The target is a Tox-PL-2 domain-containing protein from Scytonema hofmannii, shown as a sequence that may be one domain of it: MSDIVNSFKPNNNLKCVECAQKIEDYLKEKNIRGERVELNTPRLTPYDDNIYDDSLPQGSDAISENGHHRGIEITVNGERKVFDNHHPDGVPTEQWKNNLVFDSKIRLGAIFIEERYRF

The starting design is an 89-residue minibinder: NELKERQREEVRDLIGSLFDLSLHRVRRRRERNGDFGSSEEEIIREAKRVMTELKGSYVRLFERLRKKGYFQLISVEEFLEELEEFLRQ

Modelled complex:
């Protein structure tokens, strides 16, 4: 798991789709059930394309510039965790979503449009 | 002209939105760290430092918005002038 995420770290701030697909493929091969969690901003303002992750160092660049981000959720020791291109060791799912911010979330109280795909 | 001045005001609105987002992020980080003793002025200064570190990100955002048809009368250089003026305040 973490090896897949780490292969993206040095240069791939915006490659959430490729990372998630590789994690999903790995888990499928190991017969580990999970869900791909896809988040889109509702794009209520022109600025909603930028998504920031507050778990990263302050001043870190946007993790998305097209309003879309995704990760892979599995249960680890009874806890639901999401793995994405910035979190090789996983983050509790609600903390993961809570740490992601975009303009209309702050300005208007908007929430992500969330889609889940079981595998 | 009048259209350009309207777009310059819209640039200031964009910068205000970026500042509001930066403030939110600073406050959330301080709250997570148990830091409730910081003054509003200290929080604002930190938010502006964050914005300064993110100038490149903001240029890319502005360029994408221009590609989508926004801000056609405002150059990247004029955007940066407005941003620098905001950060000095």
């Amino acid at each position: 798991m973490s090896d897949i995420v780490n292969s993206f770290k040095p240069n791939n701030n915006l490659k959430c789709v490729e990372c998630a697909q590789k994690i999903e493929d790995y888990l499928k091969e190991k017969n580990i059930r999970g869900e791909r969690v896809e988040l889109n901003t509702p794009r209520l303002t022109p600025y909603d394309d930028n998504i920031y992750d507050d778990s990263l160092p302050q001043g870190s660049d946007a993790i998305s510039e097209n309003g879309h981000h995704r990760g892979i959720e599995i249960t680890v020791n009874g806890e639901r965790k999401v793995f994405d291109n910035h979190h090789p060791d996983g983050v509790p799912t609600e903390q993961w979503k809570n740490n992601l911010v975009f303009d209309s979330k702050i300005r208007l109280g908007a929430i992500f449009i969330e889609e889940r795909y079981r595998f | 002209n009048e259209l350009k001045e309207r777009q310059r005001e819209e640039v200031r609105d964009l910068i205000g939105s970026l500042f509001d987002l930066s403030l939110h992020r600073v406050r959330r980080r301080r709250e997570r760290n148990g830091d409730f003793g910081s003054s509003e002025e200290e929080i604002i200064r930190e938010a502006k430092r964050v914005m300064t570190e993110l100038k490149g990100s903001y240029v890319r955002l502005f360029e994408r918005l221009r590609k989508k048809g926004y801000f056609q009368l405002i150059s990247v250089e004029e955007f940066l002038e407005e941003l620098e003026e905001f950060l000095r305040q």

The site comprises a loop-rich stretch of the target from Pro46 to Glu65 and a second segment from Asn98 to Arg107. It offers aromatic and aliphatic surfaces (Tyr47, Tyr52, Val101, Ile106) among acidic side chains (Asp49, Asp54, Asp61, Glu65), and the binder meets it mainly with two helices. All structures and outcomes described here are computed predictions, and none has been measured.

The first round tests R64Q, and as a variant of the starting design it is predicted to be a far weaker binder. Arg64, on the binder's second helix, hydrogen-bonds to the target's Asn50 and engages Glu65 through packing, a salt bridge and a backbone hydrogen bond. Glutamine keeps no stable contact, and the binder's Ser57 also loses its bond to the target's Asp61. Disengagement of this part of the helix is the likely cost.

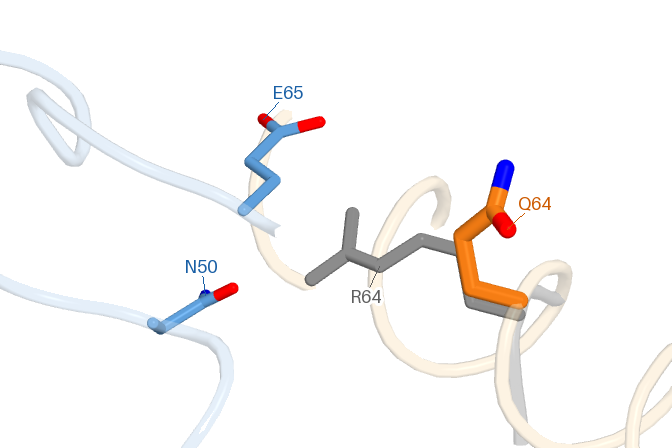
R64Q beside the target's Asn50 and Glu65, with the old side chain in gray, the new one in orange and target residues in blue. Only one of the repeated predictions is pictured each time, with dashes for its possible hydrogen bonds; a bond that most other predictions lack is treated as absent in the text.

Engineered into the starting design, which remains the current lead, R32K loosens predicted binding. Arg32, on the first helix, donates a hydrogen bond to the backbone of the target's Asp54, whereas lysine bonds to Asn99 instead. The binder's Arg29 and Ser57 lose hydrogen bonds too. Since the charge is conserved, the reach and shape of the guanidinium group probably matter.

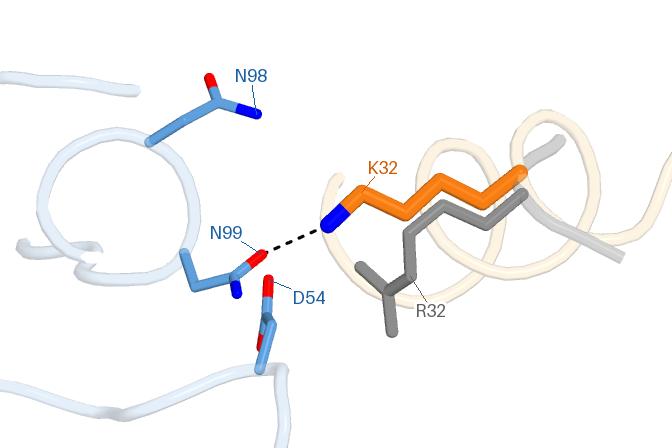
R32K with the target's Asp54, Asn98 and Asn99.

The next round combines G16Q, L21I, S22A and L54R, which on this prediction would make binding stronger. On the first helix, Ile21 keeps leucine's packing against the target's Tyr52 and Val101 but exchanges Ile106 for Asp103, while Gln16 and Ala22 have no stable partner. On the second, Arg54 replaces a marginal leucine contact with a salt bridge to the target's Asp61, and it packs and hydrogen-bonds at Gly59. The binder's Asp13 takes over from Ser17 and Asp20 at the target's Arg107, and Asp13 and Leu14 gain bonds to Tyr47. No substitution can be credited alone, and all four pass into the current lead.

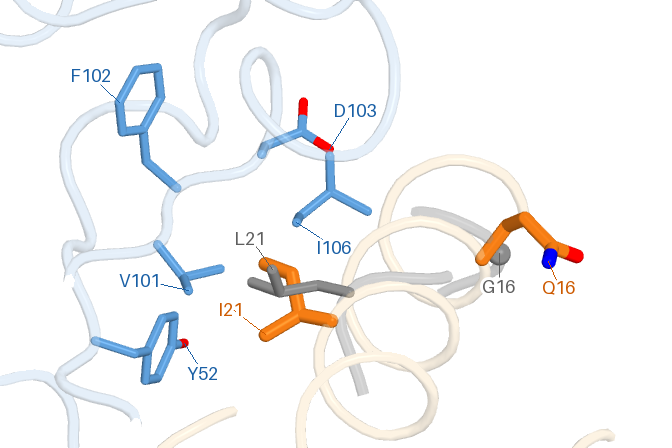
L21I and G16Q with the target's Tyr52, Val101, Phe102, Asp103 and Ile106.

With L14F, the modeled binder holds the target about as firmly as the current lead does. Both side chains pack against the target's Tyr47, and the first helix keeps its backbone hydrogen bond there. The larger ring finds no new partner, the binder's Glu46 and Arg64 lose hydrogen bonds, and Leu14 is retained.

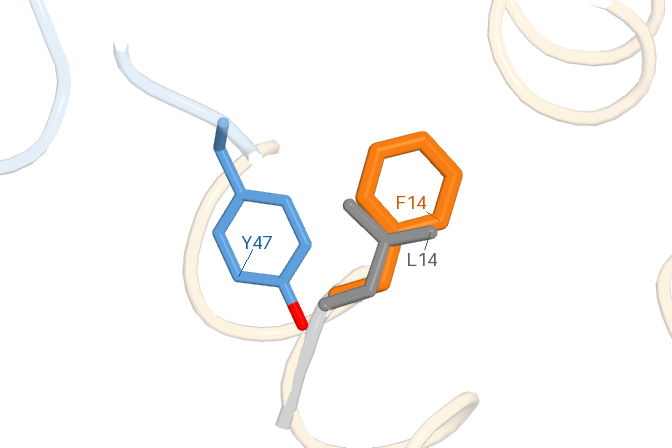
L14F against the target's Tyr47.

What is modeled next is L14F with F19Y, I21L and R54L, and the set appears to impair binding. The binder's Phe14 still packs on the target's Tyr47 but lacks the backbone bond, and position 19 stays clear of the interface. Leu21 returns from the target's Asp103 to Ile106, while Leu54 gives up the bonds to Gly59 and Asp61. As L14F alone is neutral, the two reversions are plausible contributors, though their effects cannot be separated.

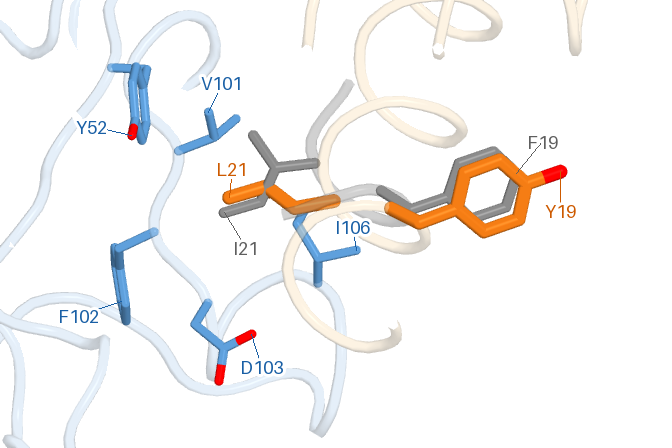
I21L and F19Y with the target's Tyr52, Val101, Phe102, Asp103 and Ile106.

The modeled complex suggests that L18E, relative to the current lead, tightens binding. Leu18, on the first helix, only grazes the target's Tyr52, whereas glutamate hydrogen-bonds to it. A carboxylate suits the tyrosine hydroxyl, although the gain could also come from removing a poorly placed leucine. Glu18 is carried forward.

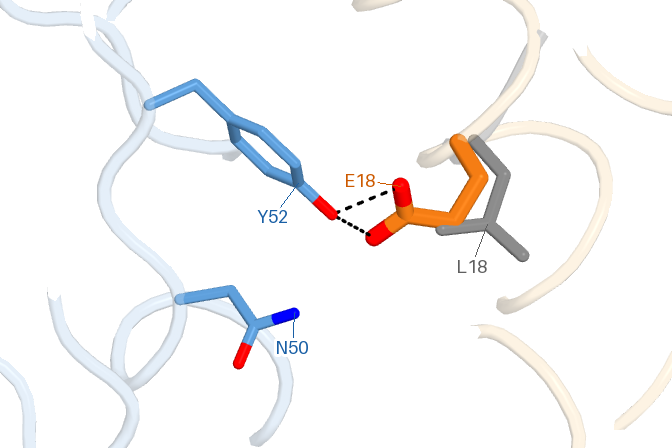
L18E with the target's Asn50 and Tyr52.

As a variant of this lead, L61Q is predicted to be a stronger binder. Leu61, on the second helix, lightly touches the target's Asn50, and glutamine is similarly loose against Asn50 and Tyr47. These contacts do not explain the improvement, though an amide may sit more comfortably beside a polar residue. Gln61 joins the current lead.

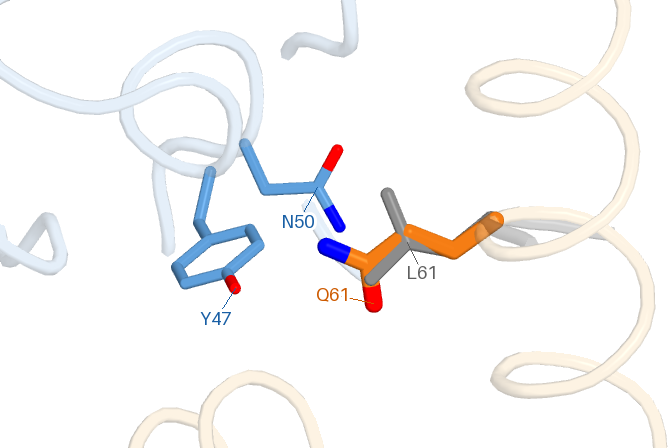
L61Q with the target's Tyr47 and Asn50.

Engineered into the current lead, Q61S greatly loosens predicted binding. Serine turns the glancing contact into a hydrogen bond with the target's Asn50, and the binder's Lys68 gains one to the backbone of Glu65, while Glu46 loses its bond to the target's Gln58. The contacts hardly account for so large a loss; the short side chain may leave space unfilled.

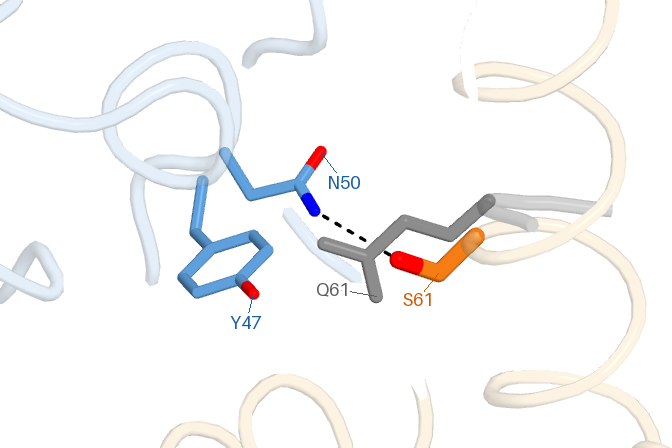
Q61S with the target's Tyr47 and Asn50.

On the next prediction, R54V would make binding little different. Valine still packs on the target's Gly59 but forms neither the backbone hydrogen bond nor the salt bridge to Asp61. The binder's Glu18 and Gln61 gain packing against Tyr52 and Asn50, respectively, which may compensate. Arg54 stays, although its charge seems dispensable.

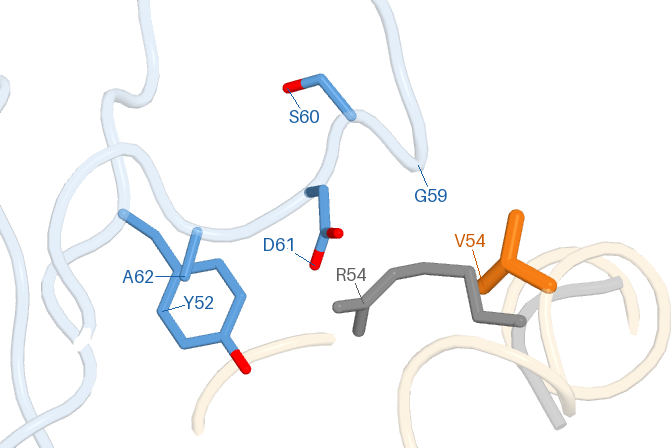
R54V with the target's Tyr52 and Gly59 to Ala62.

With R54N, the modeled binder holds the target about as firmly as with arginine. Asparagine likewise trades the polar bonds for packing on the target's Gly59 alone, and the binder's Gln61 again settles against Asn50. The lead is unchanged. Arginine, valine and asparagine share the Gly59 packing that leucine scarcely makes, so this may be the useful feature.

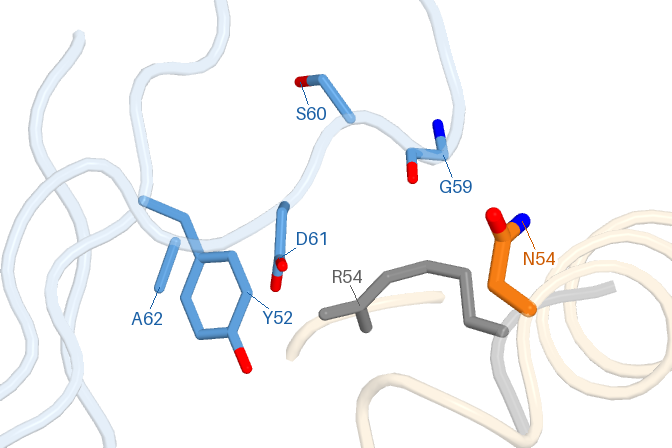
R54N with the target's Tyr52 and Gly59 to Ala62.

The following round models S17Q, S57A, R64K and L65M together, and they appear to impair binding severely. In the current lead, the binder's Ser17 packs on the target's Tyr47 and bonds to Asp103, Ser57 bonds to Asp61, Arg64 engages Asn50 and Glu65, and Leu65 rests on Pro46 and Tyr47. The variant cannot be placed on the target with confidence, so neither its new contacts nor the substitution responsible can be identified.

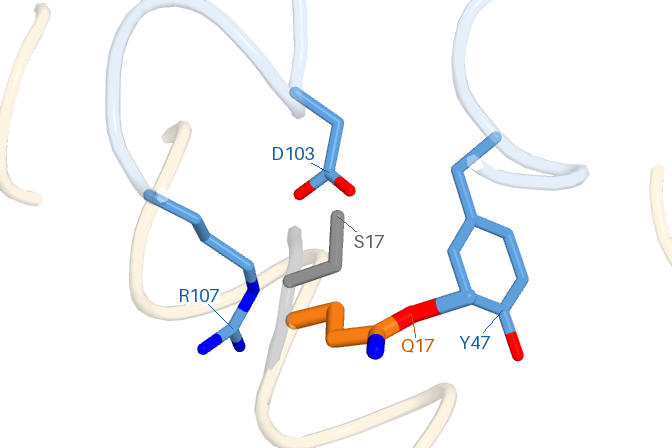
S17Q with the target's Tyr47, Asp103 and Arg107.

The modeled complex suggests that D13V, E18N, R54I and S57Y together loosen binding greatly. The binder's Val13 cannot keep aspartate's hydrogen bond to the target's Tyr47 or its salt bridge to Arg107, and Asn18 only brushes Tyr52. Ile54 retains just the Gly59 packing, while Tyr57 exchanges serine's bond to Asp61 for packing there and contact with Tyr52. Other hydrogen bonds rearrange as well. Given the tolerance at position 54, losing Asp13 and adding bulk at 57 are plausible causes, but neither is isolated.

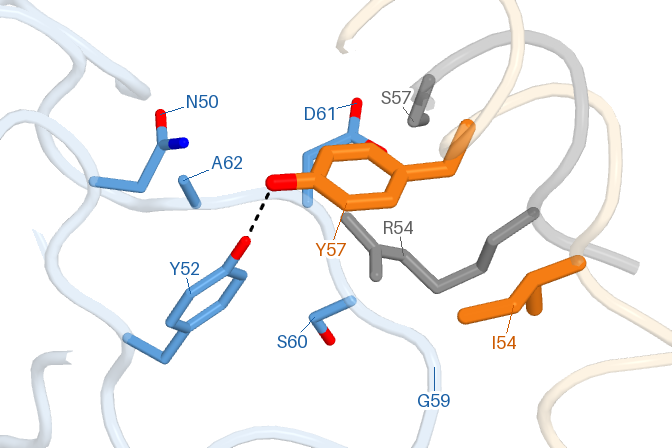
R54I and S57Y with the target's Asn50, Tyr52 and Gly59 to Ala62.

As a variant of the current lead, the combination of H24F, R29K, Q61E and L65M is predicted to be a far weaker binder. Phe24 preserves histidine's packing on the target's Val101 and Ile106 but cannot hydrogen-bond to Asp54. Lys29 largely withdraws from the target's Gln58, and Met65 keeps Tyr47 but loses Pro46. Glu61 bonds to Asn50, yet brings negative charge toward an acidic surface. Any of these could contribute, and new contacts from the binder's Arg25 and Arg32 to Asp54 do not make up the loss.

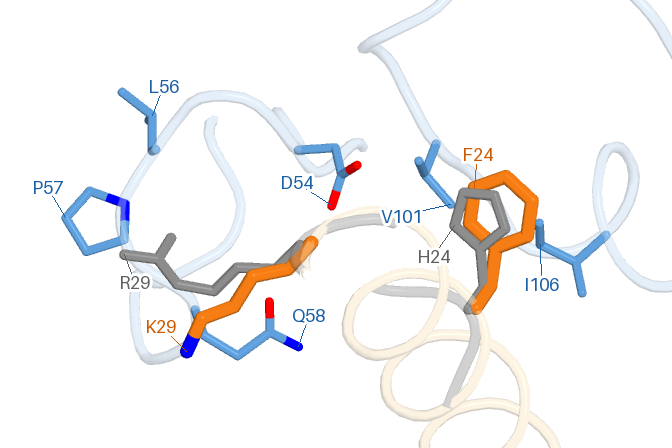
H24F and R29K with the target's Asp54, Leu56, Pro57, Gln58, Val101 and Ile106.

Engineered into the current lead, R60K roughly preserves predicted binding. Arg60, on the second helix, forms a salt bridge with the target's Asp61, whereas lysine has no persistent partner. The binder's Arg54 and Ser57 still engage that aspartate, which may make the bridge redundant. The substitution is not adopted.

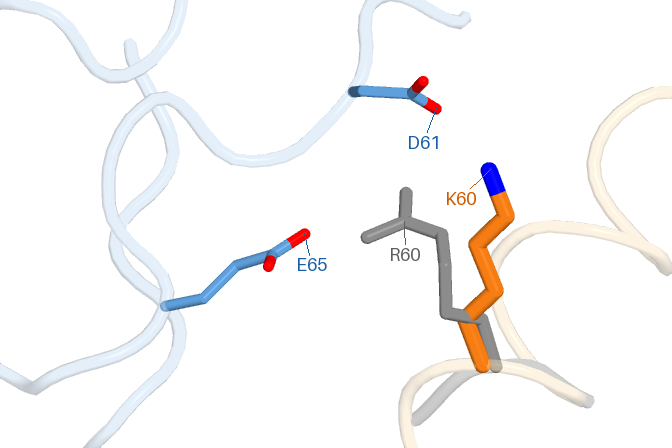
R60K with the target's Asp61 and Glu65.

On this round's prediction, R64N would leave binding much the same. Asparagine gives up arginine's salt bridge and packing at the target's Glu65 and its bond to Asn50, but it hydrogen-bonds to Glu65, and the binder's Gln61 packs on Asn50. Arg64 is kept. The contrast with R64Q suggests that some contact with Glu65 matters more than charge, although the two substitutions are made in different backgrounds.

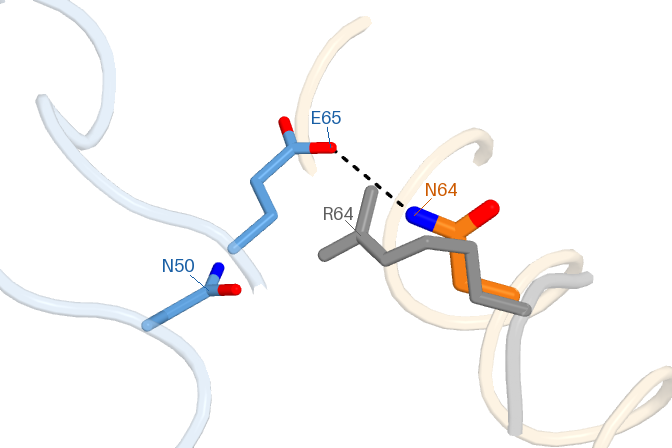
R64N with the target's Asn50 and Glu65.

With E18I, the modeled binder holds the target about as firmly as the current lead, which keeps Glu18. Isoleucine loses the hydrogen bond to the target's Tyr52 and makes no stable contact, and the binder's Glu10 loses a backbone bond to Tyr47. The Tyr52 bond is therefore unlikely to be the whole reason for the gain from L18E, and the contacts do not show why isoleucine serves as well.

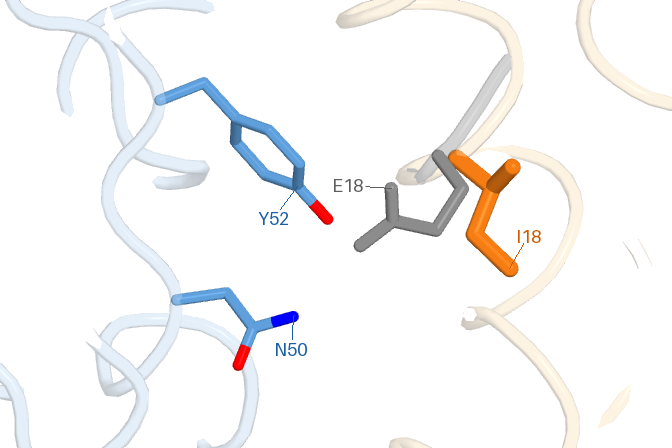
E18I with the target's Asn50 and Tyr52.

The best design overall carries G16Q, L18E, L21I, S22A, L54R and L61Q. It has a confidently modeled interface and is predicted to bind far better than the starting design: NELKERQREEVRDLIQSEFDIALHRVRRRRERNGDFGSSEEEIIREAKRVMTERKGSYVRQFERLRKKGYFQLISVEEFLEELEEFLRQ

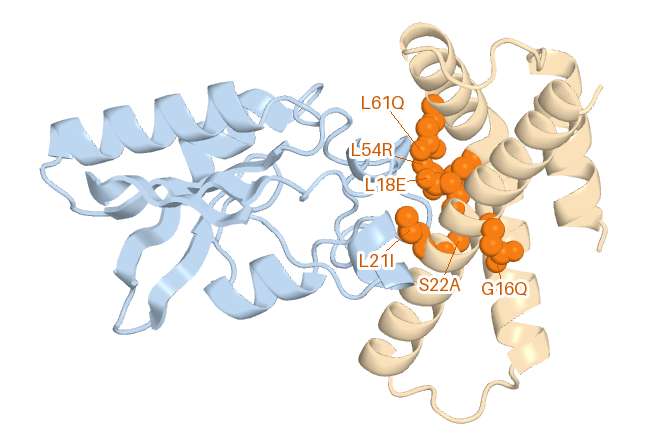
The final complex, with the target in pale blue, the binder in pale orange and side chains that differ from the start as orange spheres.

The predictions favor a binder that covers the target's hydrophobic surfaces and surrounds its acidic residues with hydrogen-bond donors. On the first helix, leucine or phenylalanine at 14 covers Tyr47, and Ile21 and His24 between them cover Tyr52, Val101 and Ile106. Asp13 pairs with the target's Arg107, and arginines at 25, 28 and 32 gather around its Asp54. On the second helix, Ser57 bonds to the target's Asp61 and Leu65 covers Pro46 and Tyr47. Many of these residues are changed only in groups or not at all, so their individual importance is uncertain.

Single substitutions give firmer guidance. The predictions favor arginine over lysine at binder position 32, glutamate or isoleucine over leucine at 18, glutamine at 61, and a side chain at 64 that engages Glu65, as arginine and asparagine do. Position 54 accepts arginine, valine or asparagine packed on Gly59, and 60 accepts lysine. They argue against serine at 61 and, in the starting background, glutamine at 64, and against judging a substitution by its hydrogen bonds alone, since a new one can accompany a large predicted loss and an existing one can prove dispensable.